The starting design is an 85-residue helical minibinder that lays its third helix across the strands and adjoining loops of its target, a YCII-related domain-containing protein from an Alphaproteobacteria bacterium.

Target sequence: MYVLFGVKTDDIEEANKWLEELLCERSQGRHNEYVGEYYKFGGFSGETVKLCSGTTEDEEGDYPTDEDHPDWALLVFLDDTAEDSARLKALEARPDRFEKLRANRYEDDERDGS

Starting binder: MKKYPANMTKKELKELAKEIAEELKKMFGSEEITYHIDYFIKRVVDNLFDPKEDKVKFKNLKEAKRRVKRILGGILYDFLVDELQ

Structure prediction before any mutation:
């Protein structure tokens, strides 16, 4: 499942502190030319949480990171998350800080459905 | 001149992601990327494609390439940092 939240602040450092406190985890601050500045929780495989800008910049200009939700200054992406994820439930418990914008469930276990 | 449609099926999006993955693979130069490339392409598609829809909308092909490259480049960067660091 892939879940998107908007963050109810425009200060990425404040948002990161909110997430670290809420999840009881330390983030990893990262920067690269594709994403810009972001904070990551979790490893490469499995559930990952990323706090990043709602605006992406490249050599040709700025564009919304998510075209369906262009007005959010900051976004939180939960990748490969379970429906009963502790991180997901923690974010859902704070609608005063995080607003769920999308939840995409993909199907990849057809064989087990027999 | 025929333009690539702004509305892409899941198959078309996957094909675009595969094309861009080959470009980025050359830039990153890691053989481990090749081993995981199908997983990376799947993550790009899952980030962009709503499973309740039959097509994903882009303004044009240039924008589609930009968005795919952002997601895929970020995933590749994270993979290399997590694996090599």
């Amino acid at each position: 499942m892939y879940v998107l939240f908007g963050v109810k602040t425009d200060d990425i450092e404040e948002a990161n502190k909110w997430l670290e406190e809420l999840l009881c985890e330390r983030s990893q601050g990262r920067h690269n030319e594709y994403v810009g500045e972001y904070y990551k929780f979790g490893g490469f495989s499995g559930e990952t949480v990323k706090l990043c800008s709602g605006t992406t910049e490249d050599e040709e200009g700025d564009y919304p990171t998510d075209e369906d939700h262009p007005d959010w200054a900051l976004l939180v992406f939960l990748d490969d998350t379970a429906e009963d994820s502790a991180r997901l439930k923690a974010l859902e418990a704070r609608p005063d800080r995080f607003e769920k914008l999308r939840a995409n469930r993909y199907e990849d276990d057809e064989r087990d459905g027999s | 001149m025929k333009k690539y449609p702004a509305n892409m099926t899941k198959k078309e999006l996957k094909e675009l992601a595969k094309e861009i993955a080959e470009e980025l693979k050359k830039m990153f130069g890691s053989e481990e990327i090749t081993y995981h490339i199908d997983y990376f392409i799947k993550r790009v598609v899952d980030n962009l494609f709503d499973p309740k829809e039959d097509k994903v909308k882009f303004k044009n092909l240039k924008e589609a390439k930009r968005r795919v490259k952002r997601i895929l480049g970020g995933i590749l960067y994270d993979f290399l940092v997590d694996e090599l660091q």

All structures and outcomes here are computed, not measured. Toward the end of helix 3, binder Asp78 forms salt bridges with target Arg30 and Lys50, and binder Asp82 with target Arg30 and Lys40. Earlier in that helix, binder Lys62 and Arg66 pair with target Glu60 and Asp58. The binder's Tyr39, Phe40 and Phe79 gather around target Phe44, while its Leu24, Phe28 and Lys69 meet target Tyr34.

Each candidate is made from the parent sequence, the best design so far, and compared with it. From here on, residues belong to the binder unless marked as the target's.

The first candidate, Lys69→Arg in helix 3, is predicted to bind about as tightly as the parent sequence and is not kept. Either side chain rests against target Tyr34, so their long aliphatic stems probably serve equally well.

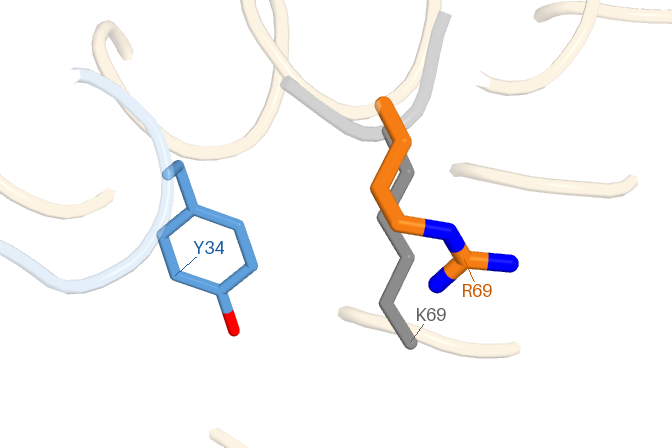
Lys69→Arg beside target Tyr34, with the old side chain gray, the new one orange and target residues blue. The close-ups each come from a single predicted structure, whose polar contacts are dashed; the text goes by what most predictions agree on, which may be fewer bonds.

Pairing Arg70→Lys with Tyr77→Arg, both in helix 3, leaves predicted binding much the same, so the parent sequence stays. Position 70 trades contacts with target Val35 and Thr56 for target Tyr34 and the Glu57 backbone. Arg77 gains a salt bridge to target Glu33, while Asp78 loses its bridge to target Lys50. Gains and losses may cancel.

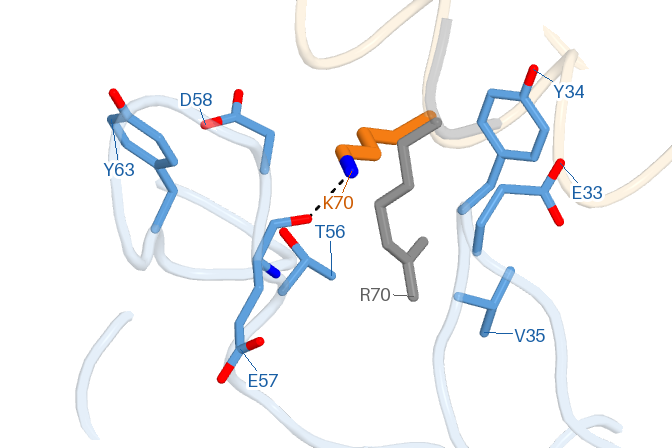
Arg70→Lys near target Tyr34, Val35, Thr56 and Glu57.

With Glu63→Arg and Asn in place of Arg67 (Arg67→Asn), both in helix 3, the binder is predicted to bind more tightly and becomes the parent sequence. Glu63 sat near the like charge of target Glu67; Arg63 lies against that residue, plausibly relieving repulsion. Asn67 gives up a glancing contact with the same region. The pose also shifts: Lys10 reaches target Asp79, and Leu24 and Phe28 leave target Tyr34. This candidate alone cannot separate the swaps.

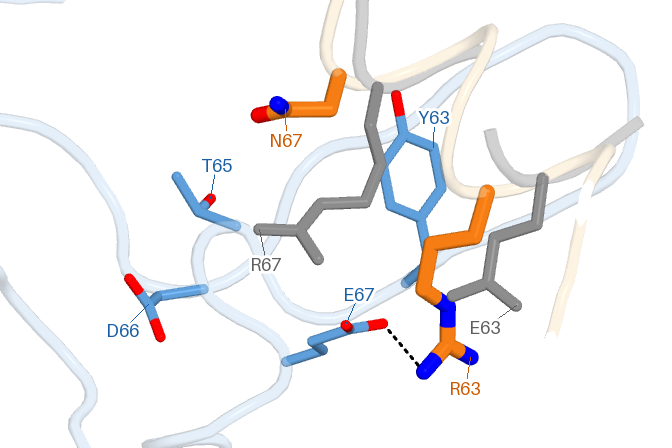
Glu63→Arg and Arg67→Asn near target Thr65, Asp66 and Glu67.

Asn7→Glu in the opening loop and Glu12→Asp in helix 1 together weaken predicted binding. Neither position holds a steady contact before or after. Lys14 loses its packing against target Asp79, but the contacts offer no clear explanation.

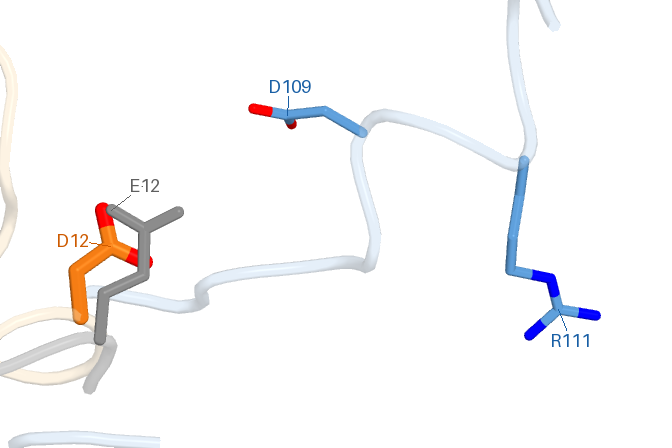
Glu12→Asp with target Asp109 and Arg111.

The Tyr77→Phe candidate, altered in helix 3, is predicted to bind more weakly. The ring still meets target Asn32 and Tyr34, and Lys14 again slips from target Asp79. The hydroxyl may suit this partly polar patch, though no lost hydrogen bond shows it.

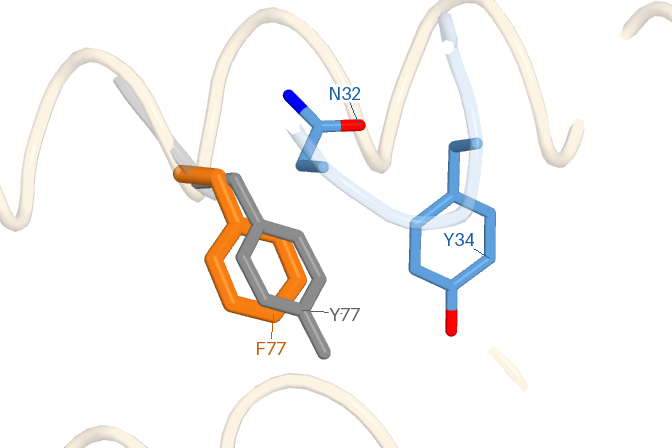
Tyr77→Phe against target Asn32 and Tyr34.

Asp38→His in helix 2 makes predicted binding much weaker. Aspartate hydrogen-bonds to target Tyr34 and nestles against it, despite the nearby negative charge of target Glu33. Histidine bonds to that glutamate instead, suggesting that holding the tyrosine matters more than easing the repulsion.

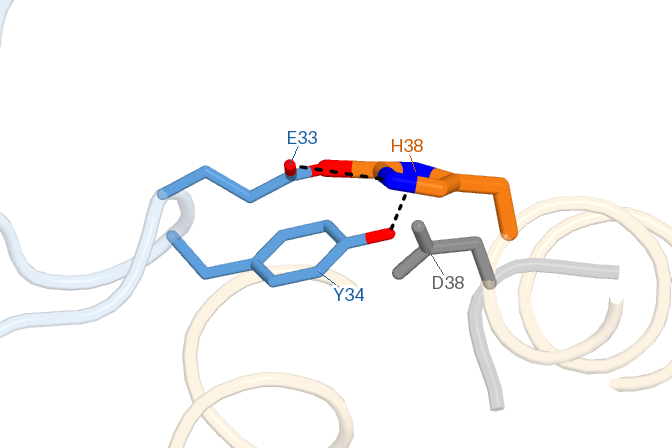
Asp38→His beside target Glu33 and Tyr34.

A candidate carrying Thr9→Pro in the opening loop and Arg66→Trp in helix 3 is expected to bind far more weakly. Thr9 lay against target Tyr106 and Arg66 against target Tyr63, but the variant cannot be placed reliably. Proline could disturb the start of helix 1, or tryptophan could fit poorly beside an acidic loop.

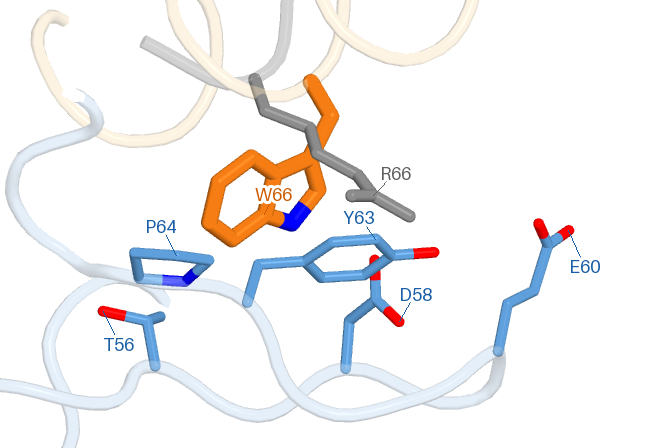
Arg66→Trp near target Asp58, Glu60 and Tyr63.

Predicted binding falls sharply with Asp82→Ser, late in helix 3. The aspartate bridged target Arg30 and Lys40 and touched target Phe44; with serine, no dependable binding mode emerges. A short, neutral side chain presumably cannot replace a carboxylate between those positive charges.

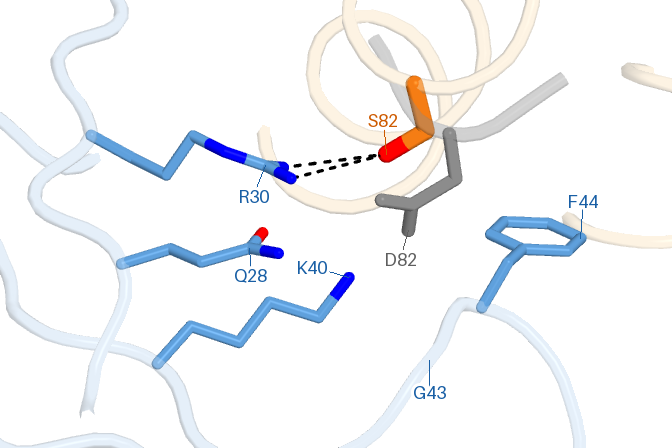
Asp82→Ser with target Arg30, Lys40 and Phe44.

Next door, Glu83→Gln gives a design predicted to bind much more weakly. Glutamate leans on target Phe44, whereas glutamine makes no lasting contact. Their shapes are similar, so charge may matter, although no salt bridge accounts for it.

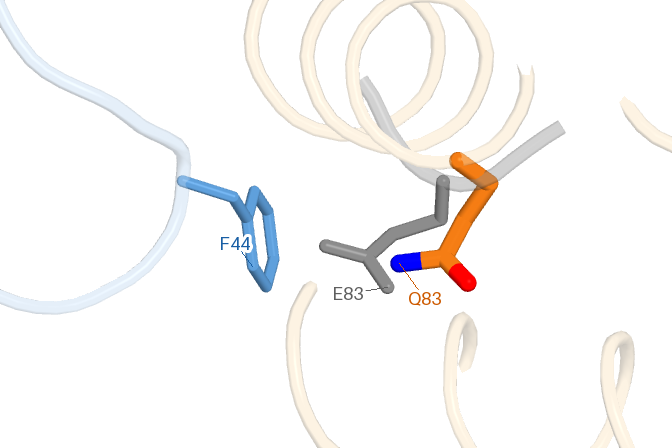
Glu83→Gln beside target Phe44.

Combining Lys14→Arg in helix 1 with Val81→Thr in helix 3 greatly weakens modelled binding. Position 14 loses its salt bridges to target Asp79 and Asp80, and Lys10 also lets go of target Asp79. Thr81 still touches target Arg30, but with a more polar surface. Either swap could be responsible.

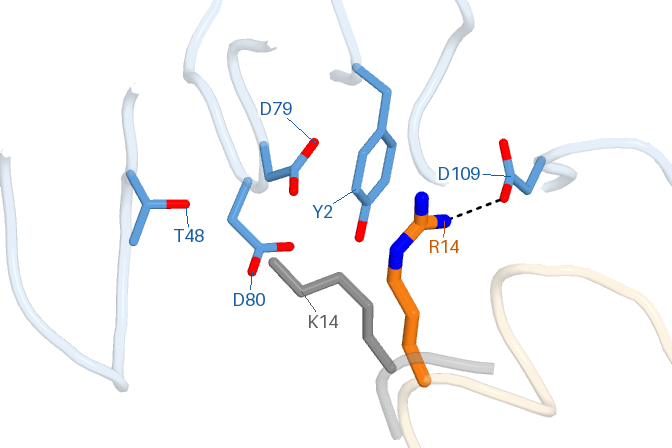
Lys14→Arg near target Tyr2, Asp79 and Asp80.

With Ile41→Trp in helix 2, the binder is predicted to bind far more weakly. Isoleucine sat against target Tyr34, and the variant finds no convincing placement. The large indole probably does not fit there.

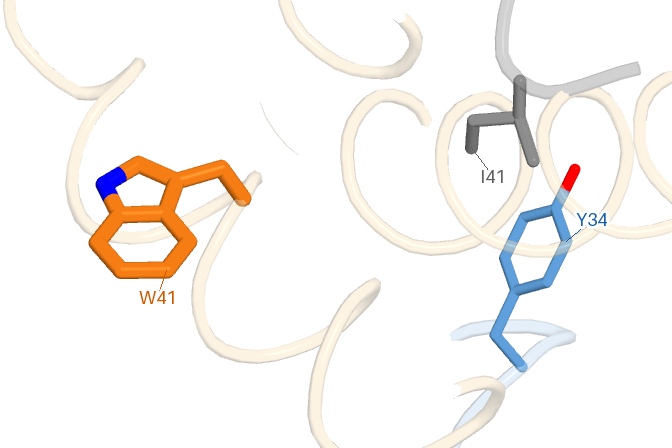
Ile41→Trp beside target Tyr34, with the variant laid onto the earlier design's pose.

Lys14→Met in helix 1 makes little difference to predicted binding and is not carried forward. Methionine keeps the packing against target Tyr2 and Asp79 without any salt bridges, so those bridges look dispensable here. That casts some suspicion on the earlier Val81→Thr, though Arg14 may have done its own harm.

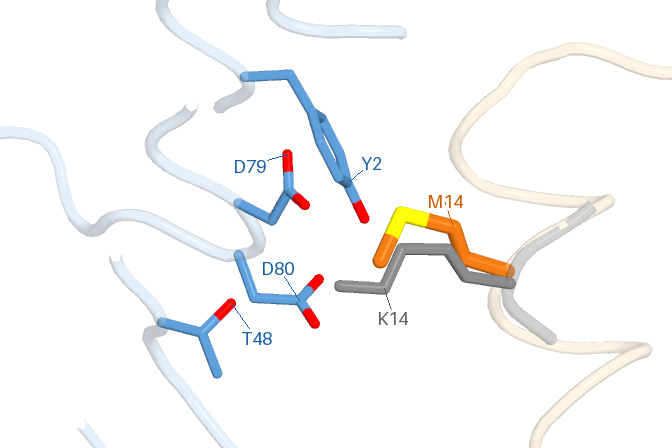
Lys14→Met with target Tyr2, Asp79 and Asp80.

Much weaker binding is predicted for Ile41→Val in helix 2 together with Asp82→Pro in helix 3. The original residues held target Tyr34 and the target's Arg30–Lys40 pair, respectively; the new arrangement is uncertain. Losing the carboxylate could suffice, as serine suggested, but proline may also distort the helix and valine offers less packing surface.

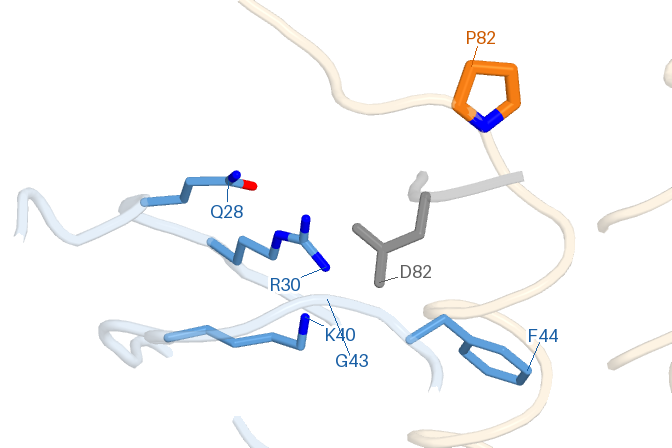
Asp82→Pro near target Arg30, Lys40 and Phe44, with the variant laid onto the earlier design's pose.

Asn67→Arg restores the starting residue in helix 3, and this candidate, predicted to bind more tightly, becomes the parent sequence. Neither residue steadily touches the target, so the effect seems indirect, perhaps through helix stability or longer-range attraction. Arg70 gains packing against target Thr56 and Asp78 against target Tyr38, while Lys14 moves from target Asp79 toward Asp80. Glu63→Arg is now the only difference from the start, which isolates it as beneficial.

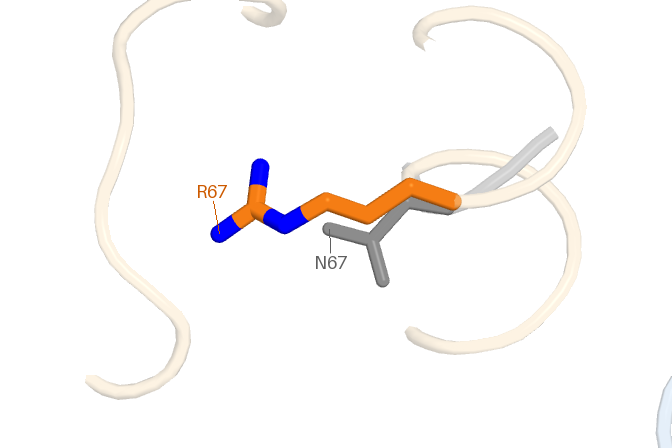
Asn67→Arg, with no target residue close enough to draw.

Lys65→Asn, also in helix 3, brings a large drop in predicted binding. Lysine only grazes target Glu59, and asparagine loses even that, while Asp82 loses its hydrogen bond to the backbone of target Phe44. The lost charge or asparagine's poor helix propensity may explain more than the local contact does.

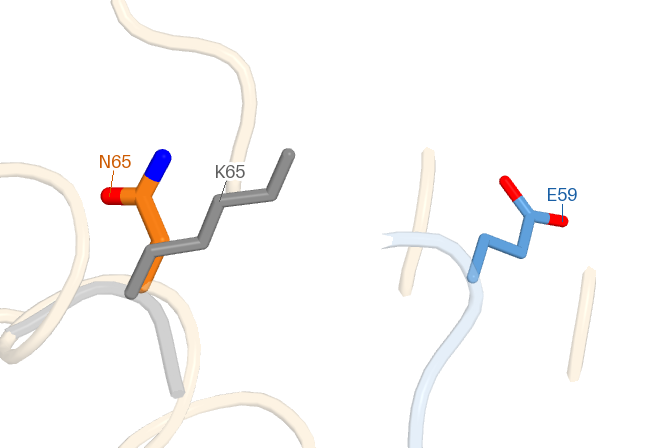
Lys65→Asn near target Glu59.

The candidate with Phe28→Lys, in the loop after helix 1, is predicted to bind more tightly and takes over as the parent sequence. Phe28 left target Tyr34 when the pose shifted, and lysine finds no steady partner either. Contacts do not explain the gain; a polar residue may simply suit this loop.

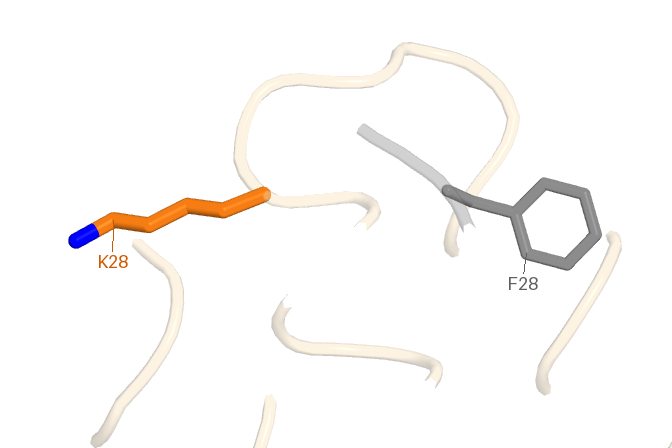
Phe28→Lys, with the old binder laid onto the new pose and no target residue close enough to draw.

Lys11→Tyr in helix 1 weakens predicted binding. Lysine lies along target Tyr2 and Tyr106, whereas tyrosine only brushes them, and Thr9 also loses target Tyr106. A flexible chain seems to fit these rings better than another ring does.

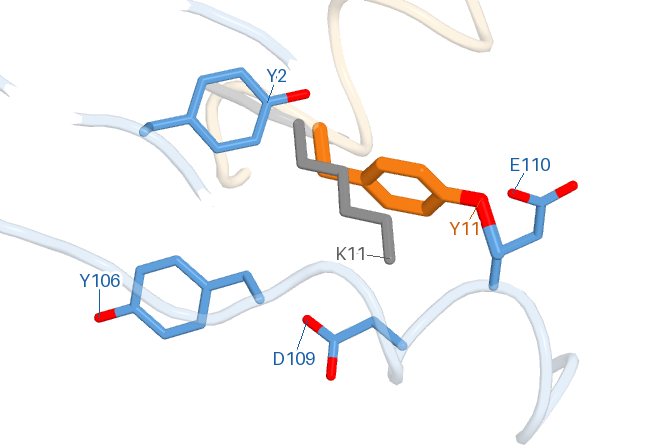
Lys11→Tyr near target Tyr2, Tyr106 and Glu110.

The best design carries Glu63→Arg and Phe28→Lys. Its interface is modelled with confidence, and it is predicted to bind far more tightly than the start.

Final binder: MKKYPANMTKKELKELAKEIAEELKKMKGSEEITYHIDYFIKRVVDNLFDPKEDKVKFKNLKRAKRRVKRILGGILYDFLVDELQ

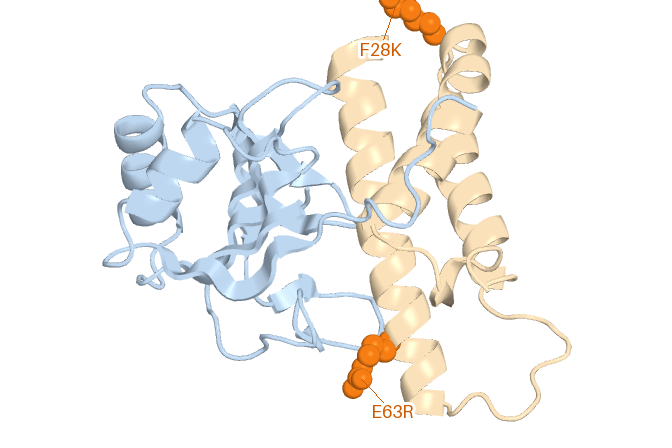
The final complex, with the target pale blue, the binder pale orange and side chains that differ from the start as orange spheres.

The predictions favor a third helix whose charges complement the target's. At one end, Asp78 and Asp82 offer carboxylates to the patch of target Arg30, Lys40 and Lys50, with Ile75, Phe79 and Glu83 around target Phe44. At the other, Arg63, Arg66 and Lys69 pair with target Glu67, Asp58 and Glu59, and basic residues do better than asparagine at 65 and 67. Around target Tyr34, the preferred set is a hydrogen-bonding Asp38, a moderately sized Ile41 and Tyr77 with its hydroxyl. Lysine is favored at 11, against target Tyr2 and Tyr106, and at 28, away from the interface, while position 14 tolerates methionine. The models argue against an acid at 63, neutral replacements at 82 or 83, and aromatic rings at 11, 38 or 41.